Client: What chemical problem does this site on the Pseudomonas multi-sensor signal transduction histidine kinase pose?

The target sequence is MSDTAMHYELPQHAHTRLLEARDSLRLLDSYVNKTDVLCNPSMLIGYVSMLQSALQEVINASTPAEPRNTFIRKADELGFVALNPKEQHLIEQLRWISLEGREDVYAMATRIRHIKPWVREAEPSDNT

The starting minibinder is SKKDHFEMIYYLAKADDDVKEVMPEIEKILKEESGGKDGEIDFSNLKKEVFLKLAKVIGKKSIEHKRALLLHYRYFKNN

Predicted structure:
Amino acid sequence: MSDTAMHYELPQHAHTRLLEARDSLRLLDSYVNKTDVLCNPSMLIGYVSMLQSALQEVINASTPAEPRNTFIRKADELGFVALNPKEQHLIEQLRWISLEGREDVYAMATRIRHIKPWVREAEPSDNT
Amino acid sequence: SKKDHFEMIYYLAKADDDVKEVMPEIEKILKEESGGKDGEIDFSNLKKEVFLKLAKVIGKKSIEHKRALLLHYRYFKNN
């Protein structure tokens, strides 16, 4: 399994700072485009410094996150169960439904396990 | 400098169809905070806290202007 691209997590306060930097840049762009007044160099230097400081704060607050494929590989090393693609999809779907909906799915799986248990005959693969 | 930043914000507020609706309140804040003579705005006398006061008023009409003003405050607070 090849490694996936690195993912980063960004806390809410850093995301807010990023939005503020973007909108500050939009105002400068609007100013330059809507006026015949030339921006004096000291204002532009200050604006660049302000944006640089904000972006540095965002960068400093961002943290690497483990790729999903790395998590699966570590599970094999630690004795966890590897998931096939359909099982992964089911888990992803559960994360998008309400807590009450998840409990209904858990209850149904439990009931089906008692009614239609796994037998030694191989079950069909759902990875077709 | 802060002066240039306040002048830019003032100009853009006058030019924005939504933000200009609160120009009387913006001008009141700027006149009171700058202490200029005869109701004139002296942009060189404005303190960094004025960015926050403007963000509150202008934010009623534009989240983009509000966000920019909040960043201006943080920048001049720290520098």

Consultant: Its helices display leucine, methionine and tyrosine beside a strip of mixed charges, so a binder must cover a greasy surface while accommodating both acids and bases. This 79-residue binder meets it with helices 1 and 4. All structures and outcomes here are computed, and no experiment supports them. Each design is compared with the reference, the best design so far.

Client: What does L12F do? Binder Leu12 rests against target Leu27, Ser30 and Tyr31.

Consultant: Predicted binding is essentially unchanged, so the start remains the reference. Phe12 trades Ser30 for target Leu28 and Tyr47, suggesting that another hydrocarbon side chain fits without adding much.

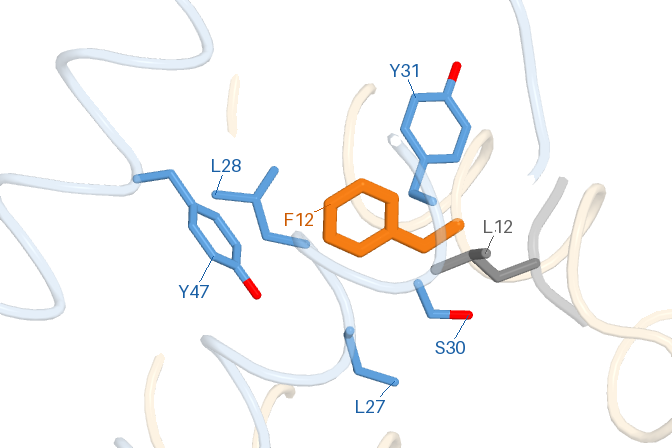
L12F is shown with the old side chain gray, the new one orange, and target Leu27, Leu28, Ser30, Tyr31 and Tyr47 blue. Each close-up shows one of several predicted models, with close polar atoms joined by dashes; the text follows the consensus of the predictions, so the two can differ.

Client: And M8Y with L70E? Met8 sits among target Leu28, Tyr31, Met43 and Tyr47, while Leu70 grazes Glu20.

Consultant: Predicted binding is greatly reduced, and no reliable pose emerges. A rigid ring may not fit where methionine bends, or Glu70 may repel Glu20.

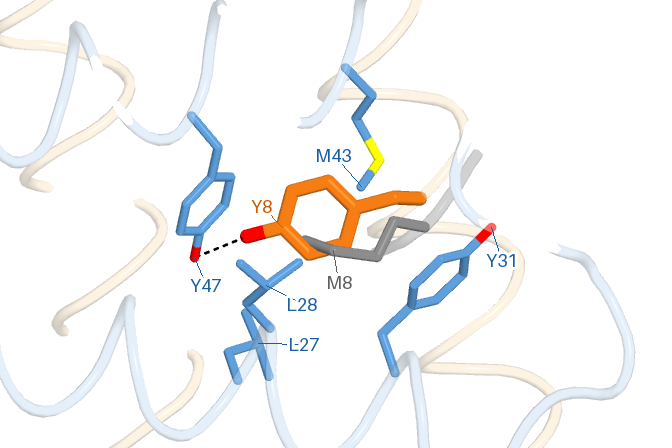
M8Y appears among target Leu28, Tyr31, Met43 and Tyr47.

Client: What about H5L, where histidine leans on target Tyr47?

Consultant: The modelled interface deteriorates. Leu5 still touches Tyr47, but binder His72 loses that residue and Leu71 loses target Ala21, which may outweigh contacts gained elsewhere.

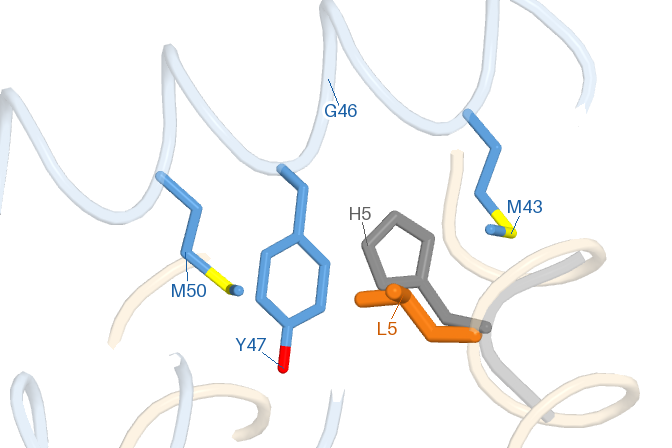
H5L is drawn beside target Met43, Gly46, Tyr47 and Met50.

Client: Ala68 lies against target Ser24 and Leu27. How does A68K fare?

Consultant: It is predicted to impair binding severely. The binder has no dependable placement, perhaps because a long, charged side chain is hard to bury where the helices approach closely.

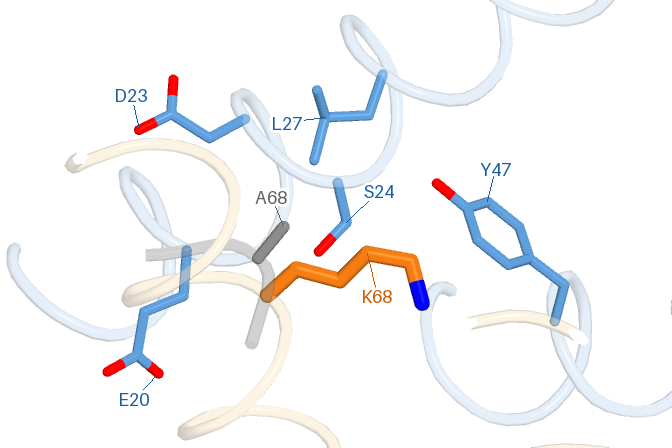
A68K is shown with target Asp23, Ser24 and Leu27.

Client: Suppose L12K comes with Y75S? Leu12 meets target Leu27, Ser30 and Tyr31, and Tyr75 covers Ser49 and Met50.

Consultant: Predicted binding falls sharply, leaving no trustworthy pose. Charge on a greasy patch and the loss of an aromatic cover could each contribute.

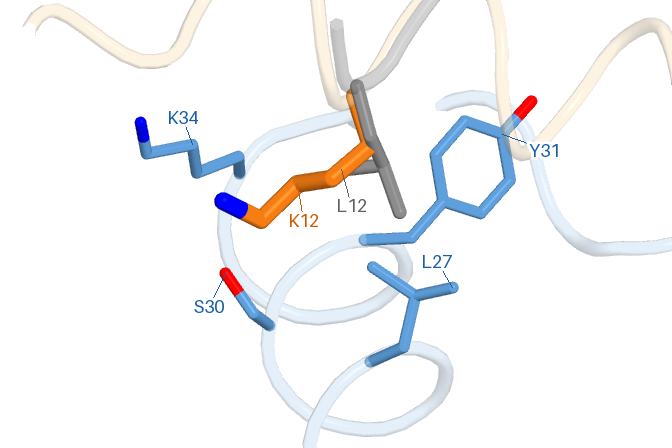
L12K appears near target Leu27, Ser30, Tyr31 and Lys34.

Client: What of R67Q with R74N? Arg67 touches target Leu19 and Glu20 and forms a salt bridge with Asp23, close to Arg22. Arg74 pairs with target Glu57 while lying against Arg17.

Consultant: Predicted binding is improved, and this design becomes the reference. Gln67 keeps Glu20 and Asp23, while Asn74 hydrogen-bonds to Arg17 and Glu57. Relief from nearby positive charge plausibly outweighs the lost salt bridges, though this design cannot separate the changes.

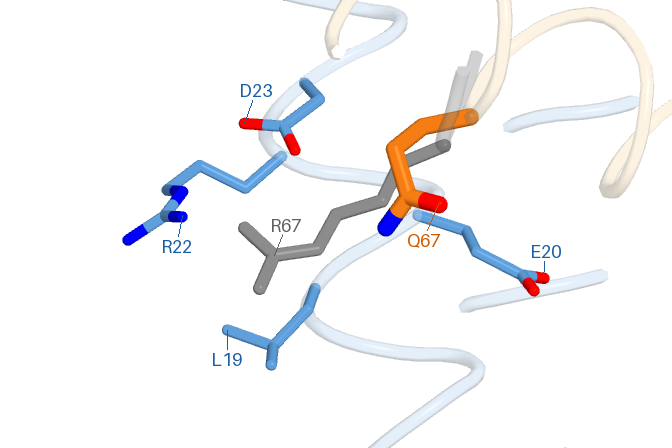
R67Q is drawn with target Leu19, Glu20, Arg22 and Asp23.

Client: How about D4N with L71V? Asp4 now hydrogen-bonds to target Ser42 and touches Met43. Leu71 nestles among target Arg17, Glu20, Ala21, Met50 and Ala54.

Consultant: The modelled interface deteriorates badly, with no credible arrangement left. Shorter valine may underfill that hollow, or neutral asparagine may weaken the polar contact.

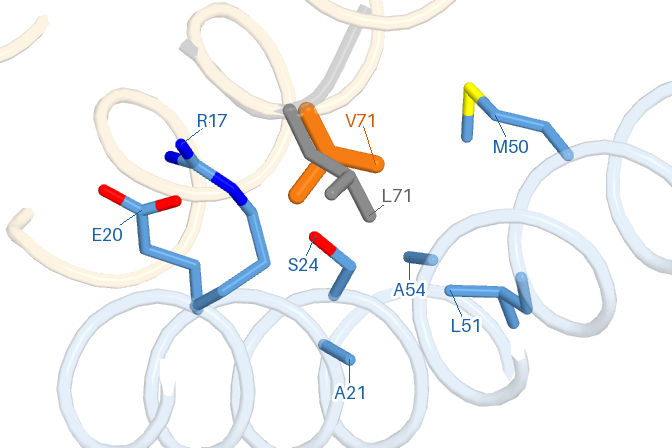
L71V appears amid target Arg17, Glu20, Ala21, Met50 and Ala54.

Client: And L70D with H72M? Leu70 only brushes target Glu20, whereas His72 rests on Tyr47 and Met50.

Consultant: Predicted binding is much reduced. Met72 keeps both partners, but Asp70 puts a negative charge near Glu20, and binder Leu71 loses target Ala21. Repulsion is a plausible cause, as is losing the ring at 72.

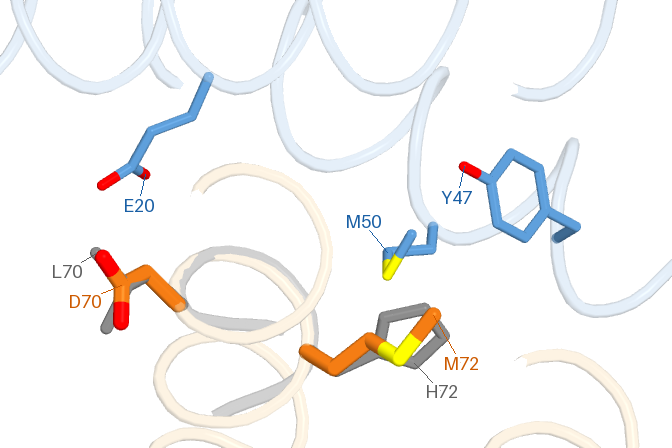
H72M and L70D are shown with target Glu20, Tyr47 and Met50.

Client: His65 touches target Leu27, and Ala68 now touches just Ser24. What happens with H65M and A68L?

Consultant: Together they are predicted to impair binding heavily, and the pose becomes uncertain. Crowding at 68 is possible, but replacing His65 may also matter.

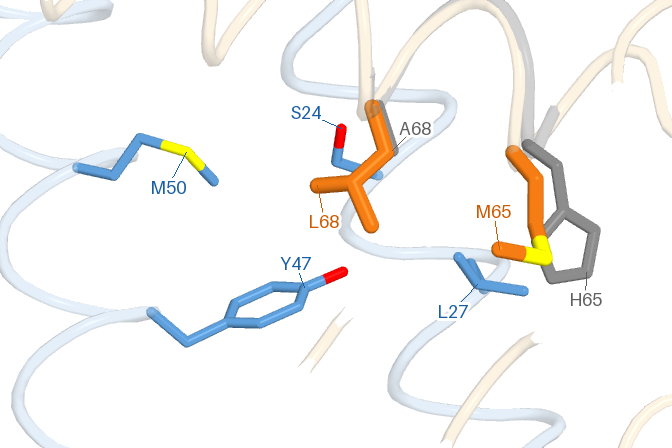
A68L and H65M appear beside target Ser24, Leu27 and Tyr47.

Client: What does H5W give, with His5 now against target Gly46?

Consultant: A large drop in predicted binding. No reliable placement emerges, so there are no new contacts to explain it.

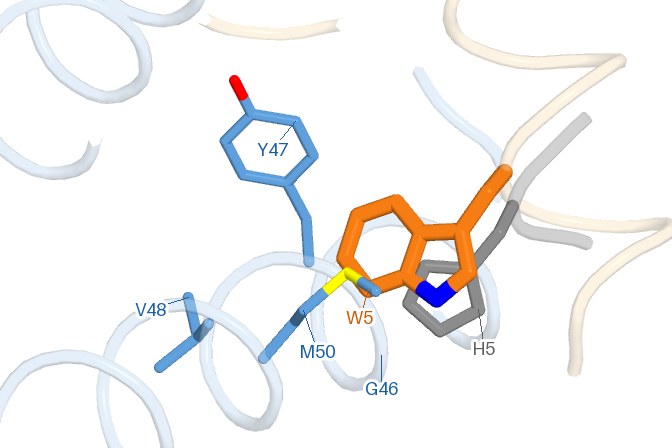
H5W is drawn near target Gly46, Tyr47 and Met50.

Client: And D16Y with E64R? Asp16, in a loop, skims target Leu27 and Lys34. Glu64 lies against target Asp23, another acid.

Consultant: Predicted binding is strongly reduced, without a convincing pose. Arg64 might suit Asp23 yet repel nearby target Arg26, or the loop may accommodate tyrosine poorly.

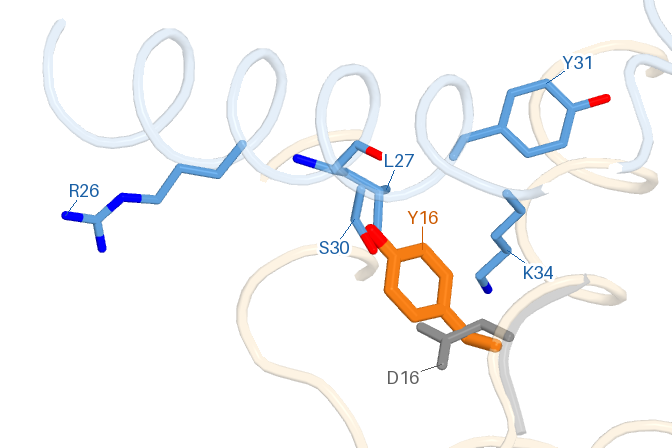
D16Y, laid onto the reference pose, is shown with target Leu27, Ser30 and Lys34.

Client: What if A68L accompanies E7D? Ala68 contacts target Ser24, and Glu7 contacts Met43.

Consultant: The modelled interface deteriorates. Asp7 keeps Met43 and Leu68 adds target Leu27 and Tyr47, but binder Met8 loses Tyr31 and Leu12 loses Leu27. Extra bulk may displace helix 1, although E7D could share responsibility.

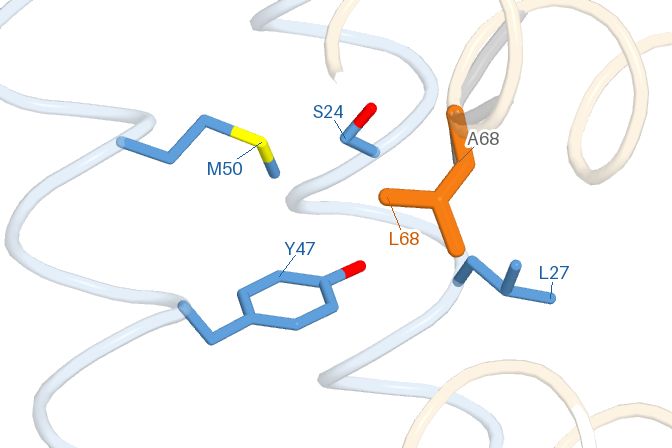
A68L appears among target Ser24, Leu27, Tyr47 and Met50.

Client: Gln67 touches target Glu20 and Asp23. What does the reversion Q67R do?

Consultant: Predicted binding stays about level, and the reference keeps glutamine. Arg67 regains target Leu19 and the Asp23 salt bridge, perhaps offset by its closeness to Arg22. This points to R74N as the source of the earlier gain.

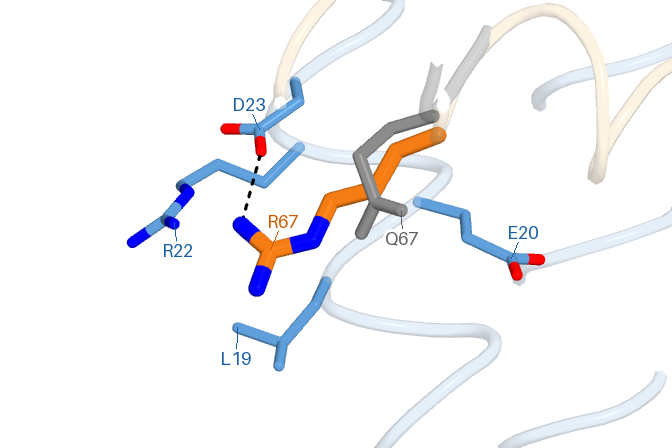
Q67R is shown beside target Leu19, Glu20, Arg22 and Asp23.

Client: And L12K alone? Leu12 currently meets target Leu27, Tyr31 and Tyr47.

Consultant: This change is predicted to impair binding drastically, with no settled pose. Since phenylalanine is tolerated here, burying a charge is a likelier problem than size.

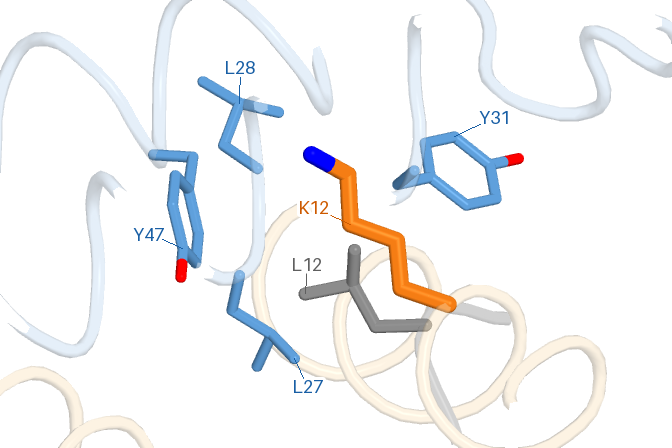
L12K, overlaid on the reference pose, appears with target Leu27, Leu28, Tyr31 and Tyr47.

Client: How do H5W and Q67R behave together? His5 touches target Gly46, and Gln67 touches Glu20 and Asp23.

Consultant: The modelled interface improves, and both changes enter the reference. Trp5 spreads across target Met43, Gly46, Tyr47 and Met50, while Arg67 restores the Asp23 salt bridge. Glycine, lacking a side chain, probably leaves room for the broad ring. Yet H5W alone is very damaging and Q67R alone is neutral, and the contacts do not explain why the combination differs.

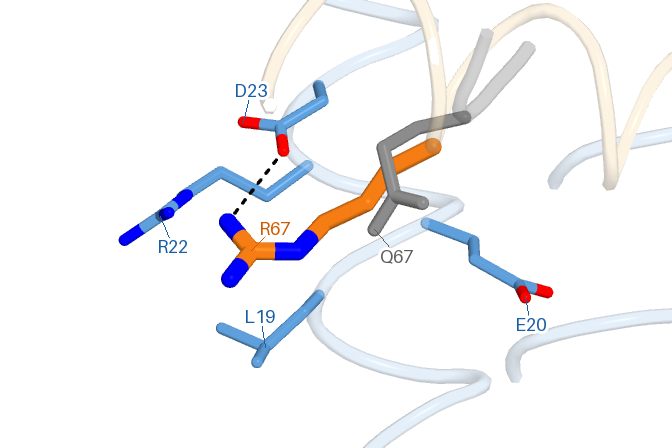
Q67R is drawn against target Leu19, Glu20, Arg22 and Asp23.

Client: What about H72F? His72 rests on target Tyr47 and Met50, and now hydrogen-bonds to that tyrosine.

Consultant: It is predicted to improve binding, so Phe72 joins the reference. It keeps both partners without the hydrogen bond, suggesting that a nonpolar ring suits this greasy surface better than a polar one.

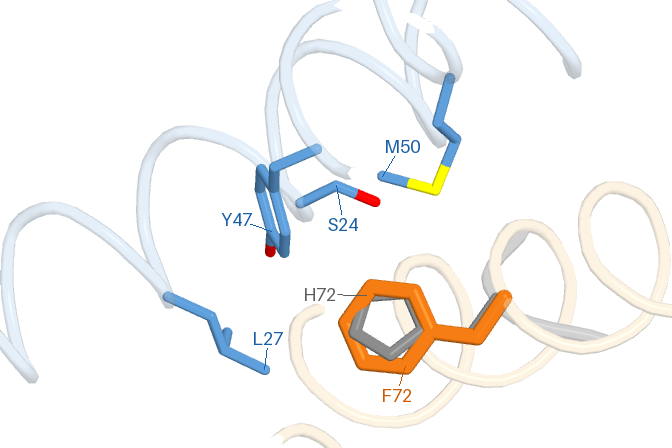
H72F appears with target Leu27, Tyr47 and Met50.

Client: And L12Y with E64D? Leu12 contacts target Leu27, Ser30 and Tyr31, while Glu64 contacts Asp23, Arg26 and Leu27.

Consultant: Predicted binding is reduced. Tyr12 keeps the same neighbours, and Asp64 forms a salt bridge with Arg26 but loses Leu27. Binder Met8 loses target Leu28 and Tyr47, and binder Tyr11 loses Tyr31, so helix 1 may sit less snugly. Either change could be responsible.

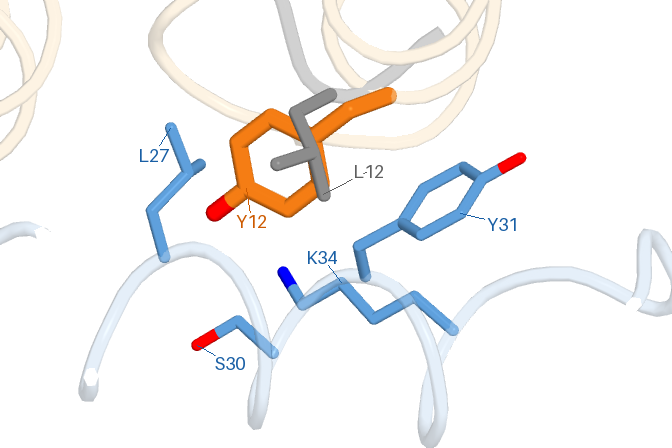
L12Y is shown near target Leu27, Ser30, Tyr31 and Lys34.

Client: Which design is best overall?

Consultant: The one carrying H5W, H72F and R74N, with position 67 back at arginine. Its predicted binding is greatly improved over the start, and its interface is modelled with confidence.

Its sequence is SKKDWFEMIYYLAKADDDVKEVMPEIEKILKEESGGKDGEIDFSNLKKEVFLKLAKVIGKKSIEHKRALLLFYNYFKNN

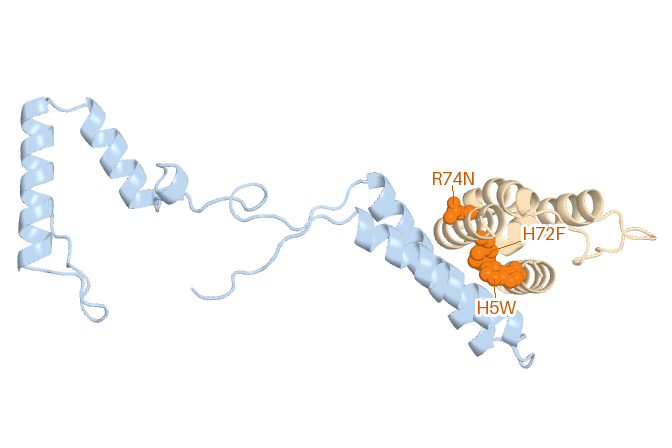
The whole complex shows the target pale blue, the binder pale orange, and the H5W, H72F and R74N side chains as orange spheres.

Client: So what does this target want from a binder?

Consultant: The predictions favor a nonpolar core over target Leu27, Tyr31, Met43, Tyr47 and Met50. On the binder, that means leucine or phenylalanine at 12, phenylalanine at 72, and tryptophan at 5 provided Arg67 accompanies it. Met8, Tyr11, Leu71 and Tyr75 complete the modelled packing, although no design isolates their contributions. Small alanine is favored at 68. Along the charged strip, neutral Asn74 suits the spot between target Arg17 and Glu57, while Arg67 pairs with target Asp23.

They disfavor lysine at 12 or 68. Less certainly, because these changes come in pairs, they also argue against an acid at 70 near target Glu20, leucine at 68, tyrosine at 8, and smaller side chains at 71 or 75.